A walk through a computed minibinder for the spore protease YyaC

The target is the spore protease YyaC from Paenibacillaceae, and the binder is a 65-residue minibinder.

Target sequence: MEDSAKWARVEKAGLQTFFEAVAAKFPAREEVVFLCIGSDRSTGDSLGPLAGSLLAEMGFPRVLGTLEHPCDSEQVGPILATLQEARCVVAIDACLGRAESTGLYLVRSGPLQPGQAIGQHLPPVGDYSVAAVVNTQGHKPYWIIQTTSLYRVLGMARTIADAAAAAWPGSEGPSAGTAGLMPGLPR
Starting binder sequence: MPLTPEEFLEALESGALKKYSDEEFGFVPLSALGYEMSNAYRQAVDAGDDDAIDALDDATDAFFR

The predicted pose of the binder on its target:
Amino acid sequence: MEDSAKWARVEKAGLQTFFEAVAAKFPAREEVVFLCIGSDRSTGDSLGPLAGSLLAEMGFPRVLGTLEHPCDSEQVGPILATLQEARCVVAIDACLGRAESTGLYLVRSGPLQPGQAIGQHLPPVGDYSVAAVVNTQGHKPYWIIQTTSLYRVLGMARTIADAAAAAWPGSEGPSAGTAGLMPGLPR
Amino acid sequence: MPLTPEEFLEALESGALKKYSDEEFGFVPLSALGYEMSNAYRQAVDAGDDDAIDALDDATDAFFR
Repeated sequence: MEDSAKWARVEKAGLQTFFEAVAAKFPAREEVVFLCIGSDRSTGDSLGPLAGSLLAEMGFPRVLGTLEHPCDSEQVGPILATLQEARCVVAIDACLGRAESTGLYLVRSGPLQPGQAIGQHLPPVGDYSVAAVVNTQGHKPYWIIQTTSLYRVLGMARTIADAAAAAWPGSEGPSAGTAGLMPGLPR
Repeated sequence: MPLTPEEFLEALESGALKKYSDEEFGFVPLSALGYEMSNAYRQAVDAGDDDAIDALDDATDAFFR
């Protein structure tokens, strides 16, 4: 049975387990590219850029798609051209799904297939995929996406970033091994 | 360059965008769609083009079904 074509629906713990399986093959953060697809044009489409910004803040060195530089439909092609030497790409995208899937994650060992704009053919994207179900499919999907709760989307993005940080706990730099920073100072 | 409403409708109708029809999960990724859809709707709304808005509603309802 081929494992690269099956989607699994998971919550936070299952998402961490999924990332741990990837990290078992690619244990250094430098080996993994997070490709976070989306835009800042709506709350529903912002899941990718939010997750990307959080991942970058946590110190992941290879994150494509952030709030400042989103991997939207104009950028996905140019960004894919930069990935020809990457050994491991994890694609992250928002989706609309069934009610029972809303707030959960669909994951697989296999690519995400982005759509294409007129005059573009985009290949399947990613060696591993996370599709976050930010809302339920329904009538007038544009308006569903526009009114999707930012609280939900941000919480889902944080869950992705936290799960990734747990699966790749860090490339511990030897020069940073001393805990010279005193905790307790106000932020 | 963002798509016009007519260009976005054509992209939806041509089958250029991929939809996952997994019987168990059934879902539609937003990746190529969310940016272009927002731009097409914004153009139609800014123009007061109720016919374009209706067409966009119908086409996106069909696509996301």

Every structure and every effect on binding described here was computed; nothing was measured in a laboratory.

The first variant carried Lys18Asn + Phe27Leu. Lys18, in a binder loop, only brushed target residues Gln113 and Gly115. Phe27, on the binder's strand, lay against the target's Trp7, Cys95, Leu106 and Ala131. With this pair, the predicted hold of the binder on the target loosened, and the starting design remained the working design. Leu27 still met the same four residues, while Asn18 came only lightly near Gln137. The whole binder shifted, and Tyr35 lost its packing on the target's Arg41 and Asp72. Leucine is smaller than phenylalanine and has no aromatic ring, so it may fill the space beside Trp7 less well, though the two mutations were not separated.

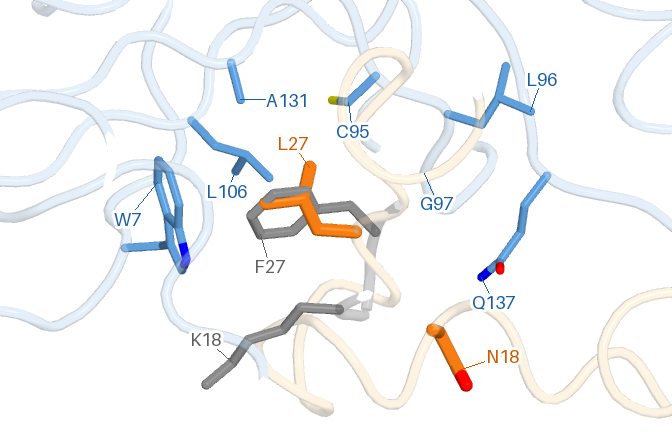
Phe27Leu + Lys18Asn, with the old side chains in gray, the new ones in orange and target residues including Trp7, Cys95, Leu106 and Ala131 in blue. Each close-up shows one of several predicted models, with close polar atoms joined by dashes; only those that persist from model to model count as bonds in the text.

The second variant was Ser38Thr + Asp61Thr, both on binder helices. Ser38 sat lightly near the target's Arg41, Tyr142 and Gln146. Asp61 hydrogen-bonded to His139 and to the backbone of Lys140. Target binding was predicted to be enhanced, and both mutations entered the working design. Thr61 kept the hydrogen bond to the Lys140 backbone and now packed on His139; Thr38 only grazed Tyr142. Threonine has both a hydroxyl and a methyl group, which may suit a spot offering both kinds of contact. Some contacts to Arg41 disappeared elsewhere, so the gain is not fully explained.

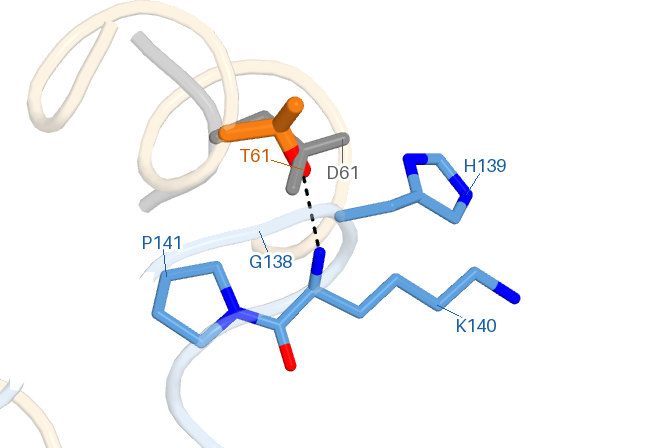
Asp61Thr beside target residues His139 and Lys140.

Next came Phe25Met + Val28Ile. Phe25, in a loop, packed on the target's Trp7, Ala8, Arg9 and Leu106. Val28, on the strand, paired backbone to backbone with Leu96. Tagged with these mutations, the binder was expected to bind the target about as before, so they were not adopted. Met25 kept Trp7, Ala8 and Leu106 but lost Arg9, and Ile28 kept its backbone pairing. Both swaps preserved hydrophobic character, which probably explains the small effect.

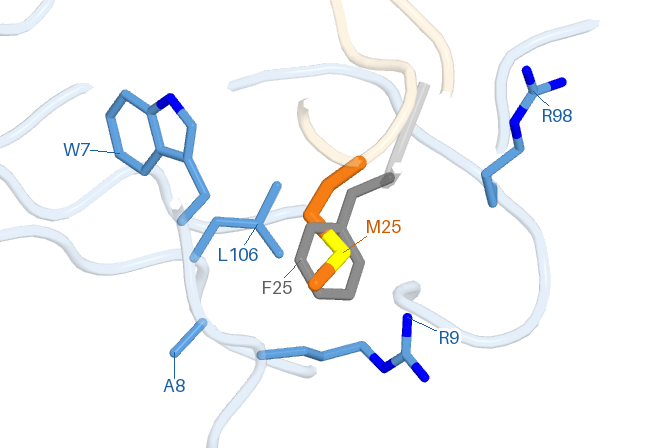
Phe25Met among target residues Trp7, Ala8, Arg9 and Leu106.

The variant Leu17Ile + Lys18Leu changed two neighbors in a loop. Leu17 packed on the target's Gln116, and Lys18 on His121. The call, again a prediction, was no difference, and the working design stayed put. Ile17 touched Gln116 and Ile118 only lightly, while Leu18 packed on Gln116 and paired with it backbone to backbone. The weaker contact at one position may have been offset by the new one beside it.

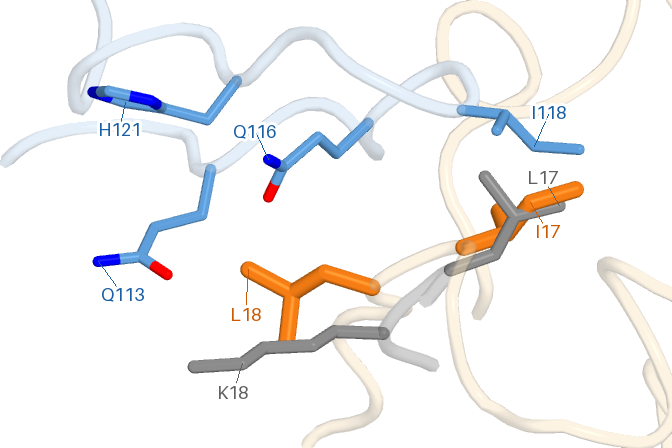
Lys18Leu + Leu17Ile near target residues Gln116, Ile118 and His121.

A triple variant followed: Lys18Glu + Tyr20Leu + Glu36Tyr. Lys18 packed on His121 of the target. Tyr20, in the same loop, packed on Trp7 and Gln113 and hydrogen-bonded to Trp7. Glu36, on a helix, lay lightly against Ala117 and Ile118. The binder's hold was predicted to loosen, and the mutations were dropped. Glu18 found no steady partner, Leu20 merely skimmed Pro114 and Ile118, and Tyr36 packed on Gln120 and Leu122. The pose moved, and Tyr35 lost Ser73 and Glu74. Leucine cannot replace tyrosine's side-chain hydrogen bond, which may be part of the cost.

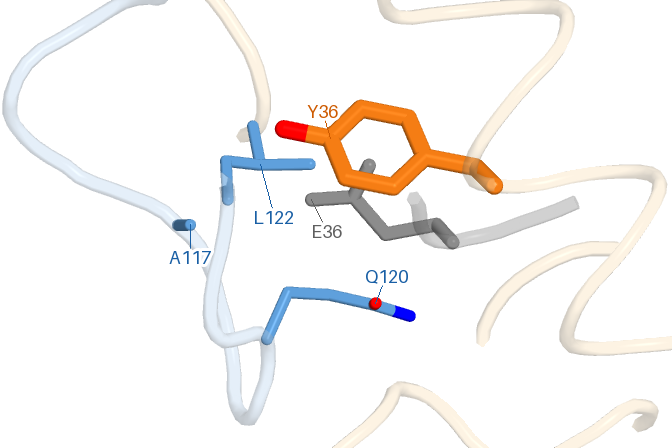
Glu36Tyr near target residues Gln120 and Leu122, with the old binder laid onto the new pose.

The next variant, Phe27Tyr + Tyr41Trp + Val45Phe, returned to the strand and added two helix positions. Phe27 still packed on Trp7, Cys95, Leu106 and Ala131 of the target; Tyr41 packed on Tyr142 and Trp143; Val45 lightly touched Trp143. Target binding was predicted to be diminished, so the working design was kept. Tyr27 gained a hydrogen bond to Trp7 but lost Ala131. Trp41 held its two partners, and Phe45 had no steady contact. Asp57 also lost its salt bridge with the target's Lys140. A polar hydroxyl may sit poorly in the largely hydrophobic site around position 27, but the other changes could matter as much.

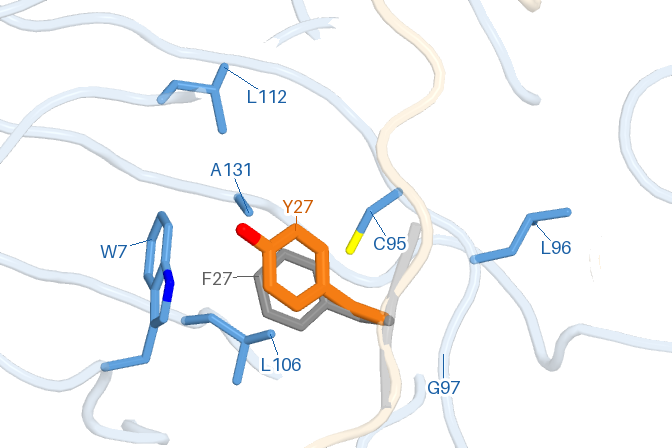
Phe27Tyr among target residues Trp7, Cys95, Leu106 and Ala131.

In Ala32Glu + Thr38Ser + Thr61Asp, the last two mutations restored the starting residues. Ala32, at the start of a helix, lay lightly near the target's Pro114, Gly115 and Gln116. Thr38 grazed Tyr142, and Thr61 packed on His139 and hydrogen-bonded to the Lys140 backbone. The modelled binder now bound the target less readily, and nothing was carried forward. Glu32 packed on Gln113 and hydrogen-bonded to its backbone, Ser38 packed on Tyr142, and Asp61 hydrogen-bonded to both His139 and the Lys140 backbone. These contacts look at least as rich as the old ones, so they do not explain the result.

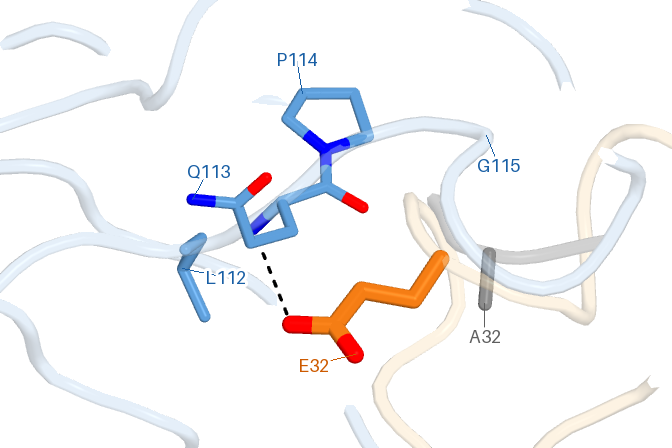
Ala32Glu beside target residues Gln113, Pro114 and Gly115.

The variant Met37Ala + Asp57Asn altered two helices. Met37 packed on the target's Tyr142. Asp57 formed a salt bridge with Lys140 and a hydrogen bond with Trp143. The predicted call was much worse, a large drop, and the working design stood. Ala37 barely reached Tyr142; Asn57 still packed on Lys140 and hydrogen-bonded to the Tyr142 backbone, but the salt bridge was gone. Losing a bulky hydrophobic side chain and a negative charge facing a lysine could each hurt, and this variant cannot divide the blame.

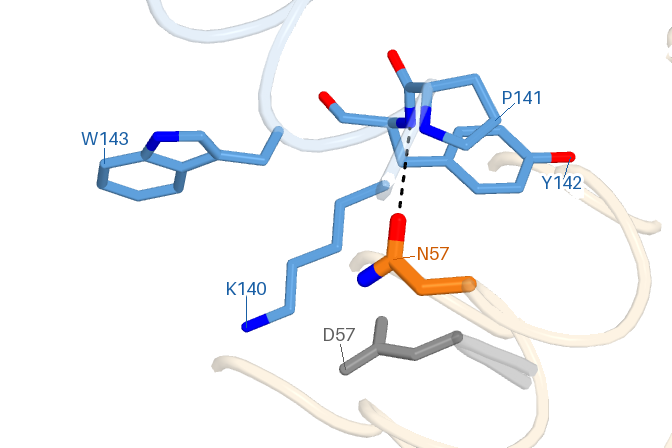
Asp57Asn near target residues Lys140, Tyr142 and Trp143.

Then came Ala16His + Asp22Glu + Phe64Gln. Ala16, in a loop, had no steady contact; Asp22, also in a loop, packed on Trp7 of the target. Phe64, near the end of the last helix, packed on Gln137 and Pro141, and its backbone hydrogen-bonded to Gln137. The hold on the target was expected to loosen, and the mutations were set aside. His16 still touched nothing steadily and Glu22 kept Trp7, but Gln64 only grazed Lys140 and Trp143. The pose shifted too. Replacing a large aromatic side chain with a polar one plausibly weakened this end of the helix.

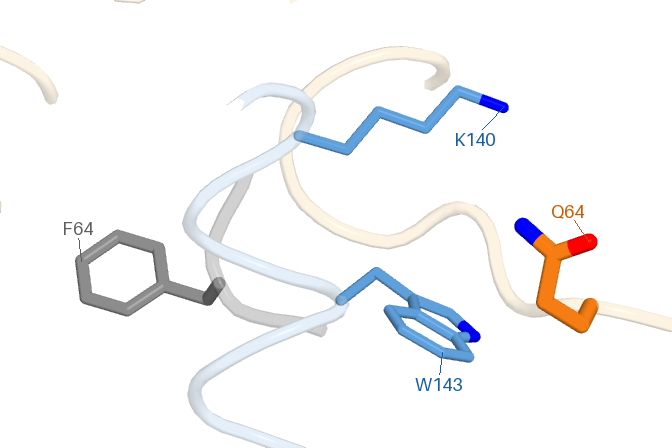
Phe64Gln near target residues Lys140 and Trp143, with the old binder laid onto the new pose.

The pair Tyr35Ser + Thr61Val followed. Tyr35, on a helix, packed on the target's Ser73 and Glu74, and its backbone hydrogen-bonded to Ser73. Thr61 held His139 and the Lys140 backbone as before. Binding was predicted to be diminished, and neither mutation was kept. Ser35 packed only on Glu74. Val61 packed on His139 and Lys140 and paired with His139 through the backbone, but lost the side-chain hydrogen bond to Lys140. Serine is far smaller than tyrosine and valine has no hydroxyl, so either loss may contribute.

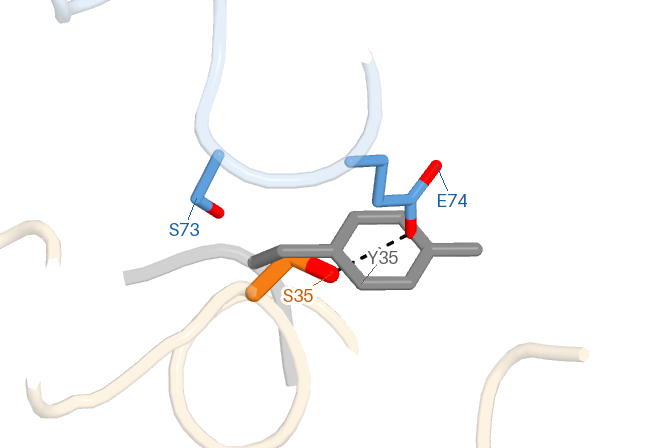
Tyr35Ser beside target residues Ser73 and Glu74.

Tyr35Ser appeared again, this time as Tyr35Ser + Asp57Gln. Tyr35 had the same contacts with Ser73 and Glu74, and Asp57 its salt bridge with Lys140 and hydrogen bond with Trp143. By prediction the binder bound the target less readily, and the working design was unchanged. Ser35 hydrogen-bonded to Ser73 but lost Glu74, and Gln57 only packed on Lys140. A neutral glutamine cannot form the salt bridge, and serine offers little surface, so both positions are suspects.

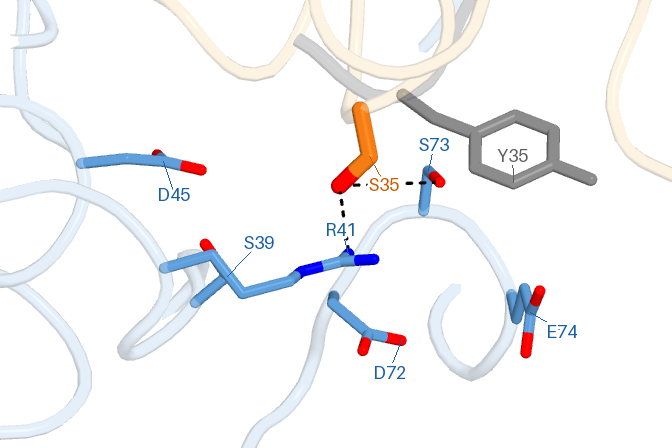
Tyr35Ser near target residues Ser73, Glu74 and Arg41.

The variant Ser31Gly + Ala32Leu changed adjacent residues where a loop meets a helix. Ser31 hydrogen-bonded to the target's Asp93 through side chain and backbone, packed on Pro114 and paired with the Gly115 backbone. Ala32 lay lightly near Pro114, Gly115 and Gln116. The predicted call was better, and both mutations joined the working design. Gly31 kept only its backbone hydrogen bond to Asp93, whereas Leu32 packed on Asp72, Ser73, Val76 and Pro114. Tyr35 also gained Ser39 and Arg41. The larger hydrophobic side chain at 32 probably outweighed what was lost at 31.

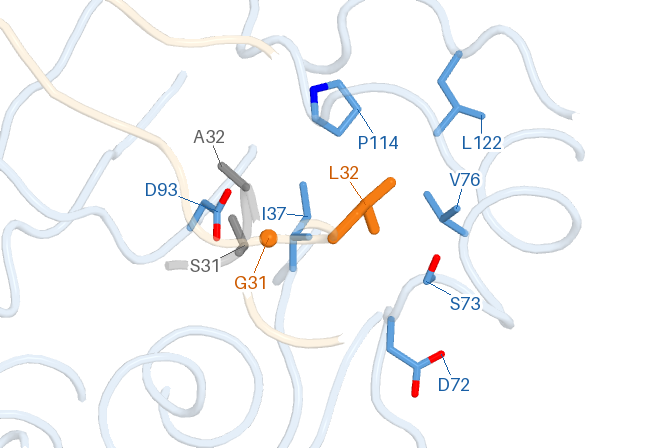
Ala32Leu + Ser31Gly among target residues Asp72, Ser73, Val76, Asp93 and Pro114, with the old binder laid onto the new pose.

Next was Tyr20Asp + Pro29Val + Val45Ile. Tyr20 packed on the target's Trp7 and hydrogen-bonded to the Gln113 backbone. Pro29, on the strand, lightly touched several residues from Asp93 to Cys95 along with Leu112 and Gln113, and Val45 had no steady contact. The hold on the target was predicted to tighten, and all three mutations were carried forward. Asp20 kept the hydrogen bond to the Gln113 backbone and packed on Gln113, Val29 packed on Asp93, and Ile45 lightly met Tyr142 and Trp143. Nearby, Lys18 now paired with the Gln116 backbone. Aspartate evidently preserved the polar contact without the ring, but the share owed to each mutation is unknown.

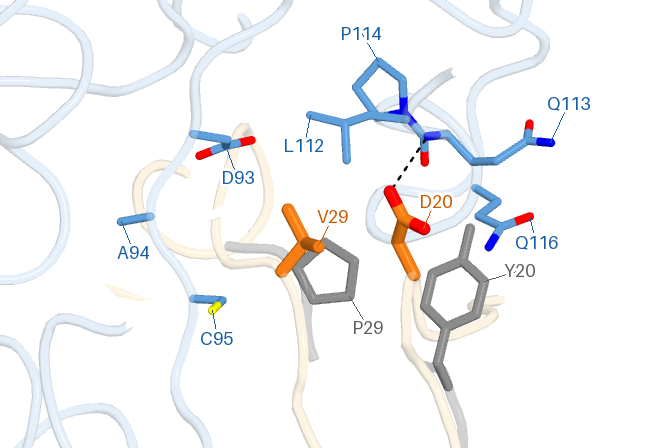
Tyr20Asp + Pro29Val near target residues Asp93, Leu112 and Gln113, with the old binder laid onto the new pose.

Leu17Ile + Phe25Gln + Leu33Val was tried on that design. Leu17 packed on the target's Ala117 and Ile118, and Leu33, on a helix, on Ala117. Phe25 packed on Trp7, Arg9 and Leu106, with a backbone hydrogen bond to Arg98. Target binding was predicted to be preserved, so the working design stayed as it was. Ile17 made only light contacts and Val33 none that lasted. Gln25 kept Leu106 and the bond to Arg98, and its side chain hydrogen-bonded to the Trp7 backbone. That new polar contact may have made up for the lost aromatic packing.

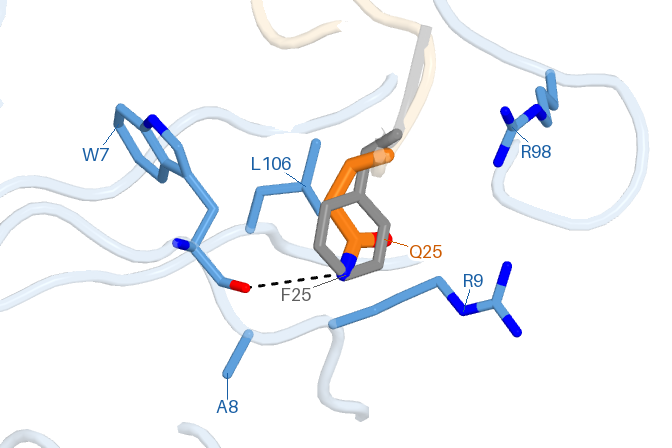
Phe25Gln among target residues Trp7, Arg9, Arg98 and Leu106.

The variant Lys18Asp + Leu30Met came next. Lys18 packed on the target's Gln116 and paired with the backbones of Gln116 and Ala117. Leu30, in a loop, paired with Ala94 and packed on Ala94, Cys95, Leu96 and Ile145. Tagged with this pair, the binder was predicted to bind the target less readily, and the mutations were not kept. Met30 held every one of the old contacts, but Asp18 only grazed Gly115, Gln116 and His121, and Lys19 lost its backbone bond to Gln116. The loosened loop around position 18 is therefore the likelier cause.

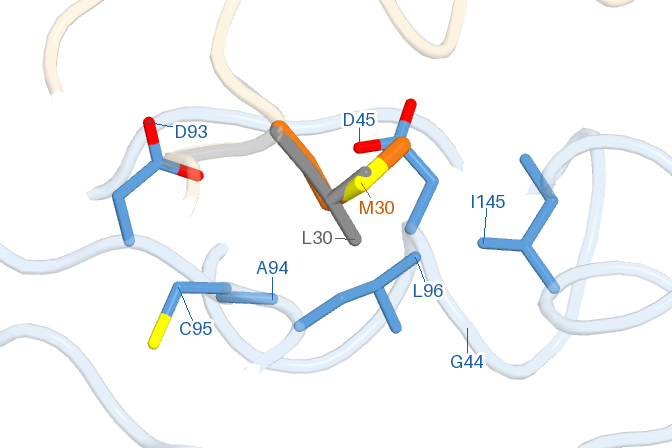
Leu30Met among target residues Ala94, Cys95, Leu96 and Ile145.

The overall best was the design carrying Tyr20Asp, Pro29Val, Ser31Gly, Ala32Leu, Ser38Thr, Val45Ile and Asp61Thr, predicted to bind far better than the start.

Best binder sequence: MPLTPEEFLEALESGALKKDSDEEFGFVVLGLLGYEMTNAYRQAIDAGDDDAIDALDDATTAFFR

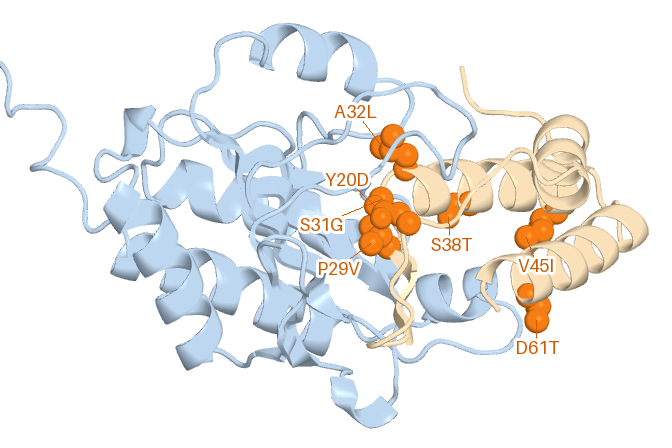
The whole final complex, with the target in pale blue, the binder in pale orange and the side chains that differ from the start as orange spheres.

Taken together, the predictions favor a binder that sets hydrophobic side chains against this target and ties down the edges with polar ones. Position 27 favors phenylalanine beside Trp7, Cys95 and Leu106; leucine and tyrosine both came in weaker variants. Position 32 favors leucine, near Asp72, Ser73, Val76 and Pro114, over alanine or glutamate. Tyrosine at 35, methionine at 37 and phenylalanine at 64 also look worth keeping, since smaller or more polar replacements accompanied losses.

Among the polar positions, aspartate at 57 suits Lys140, and both neutral substitutes fared worse in company. Threonine at 61 pairs well with His139 and the Lys140 backbone. Position 20 seems to want a side chain that can hydrogen-bond to the Gln113 backbone, as tyrosine and aspartate did and leucine did not. Positions 17, 25 and 28 look tolerant of the changes tried. At 18, lysine or leucine seems safer than an acidic residue or asparagine. Most of these mutations were tested in groups, so each lesson is a lead to test singly, not a settled rule.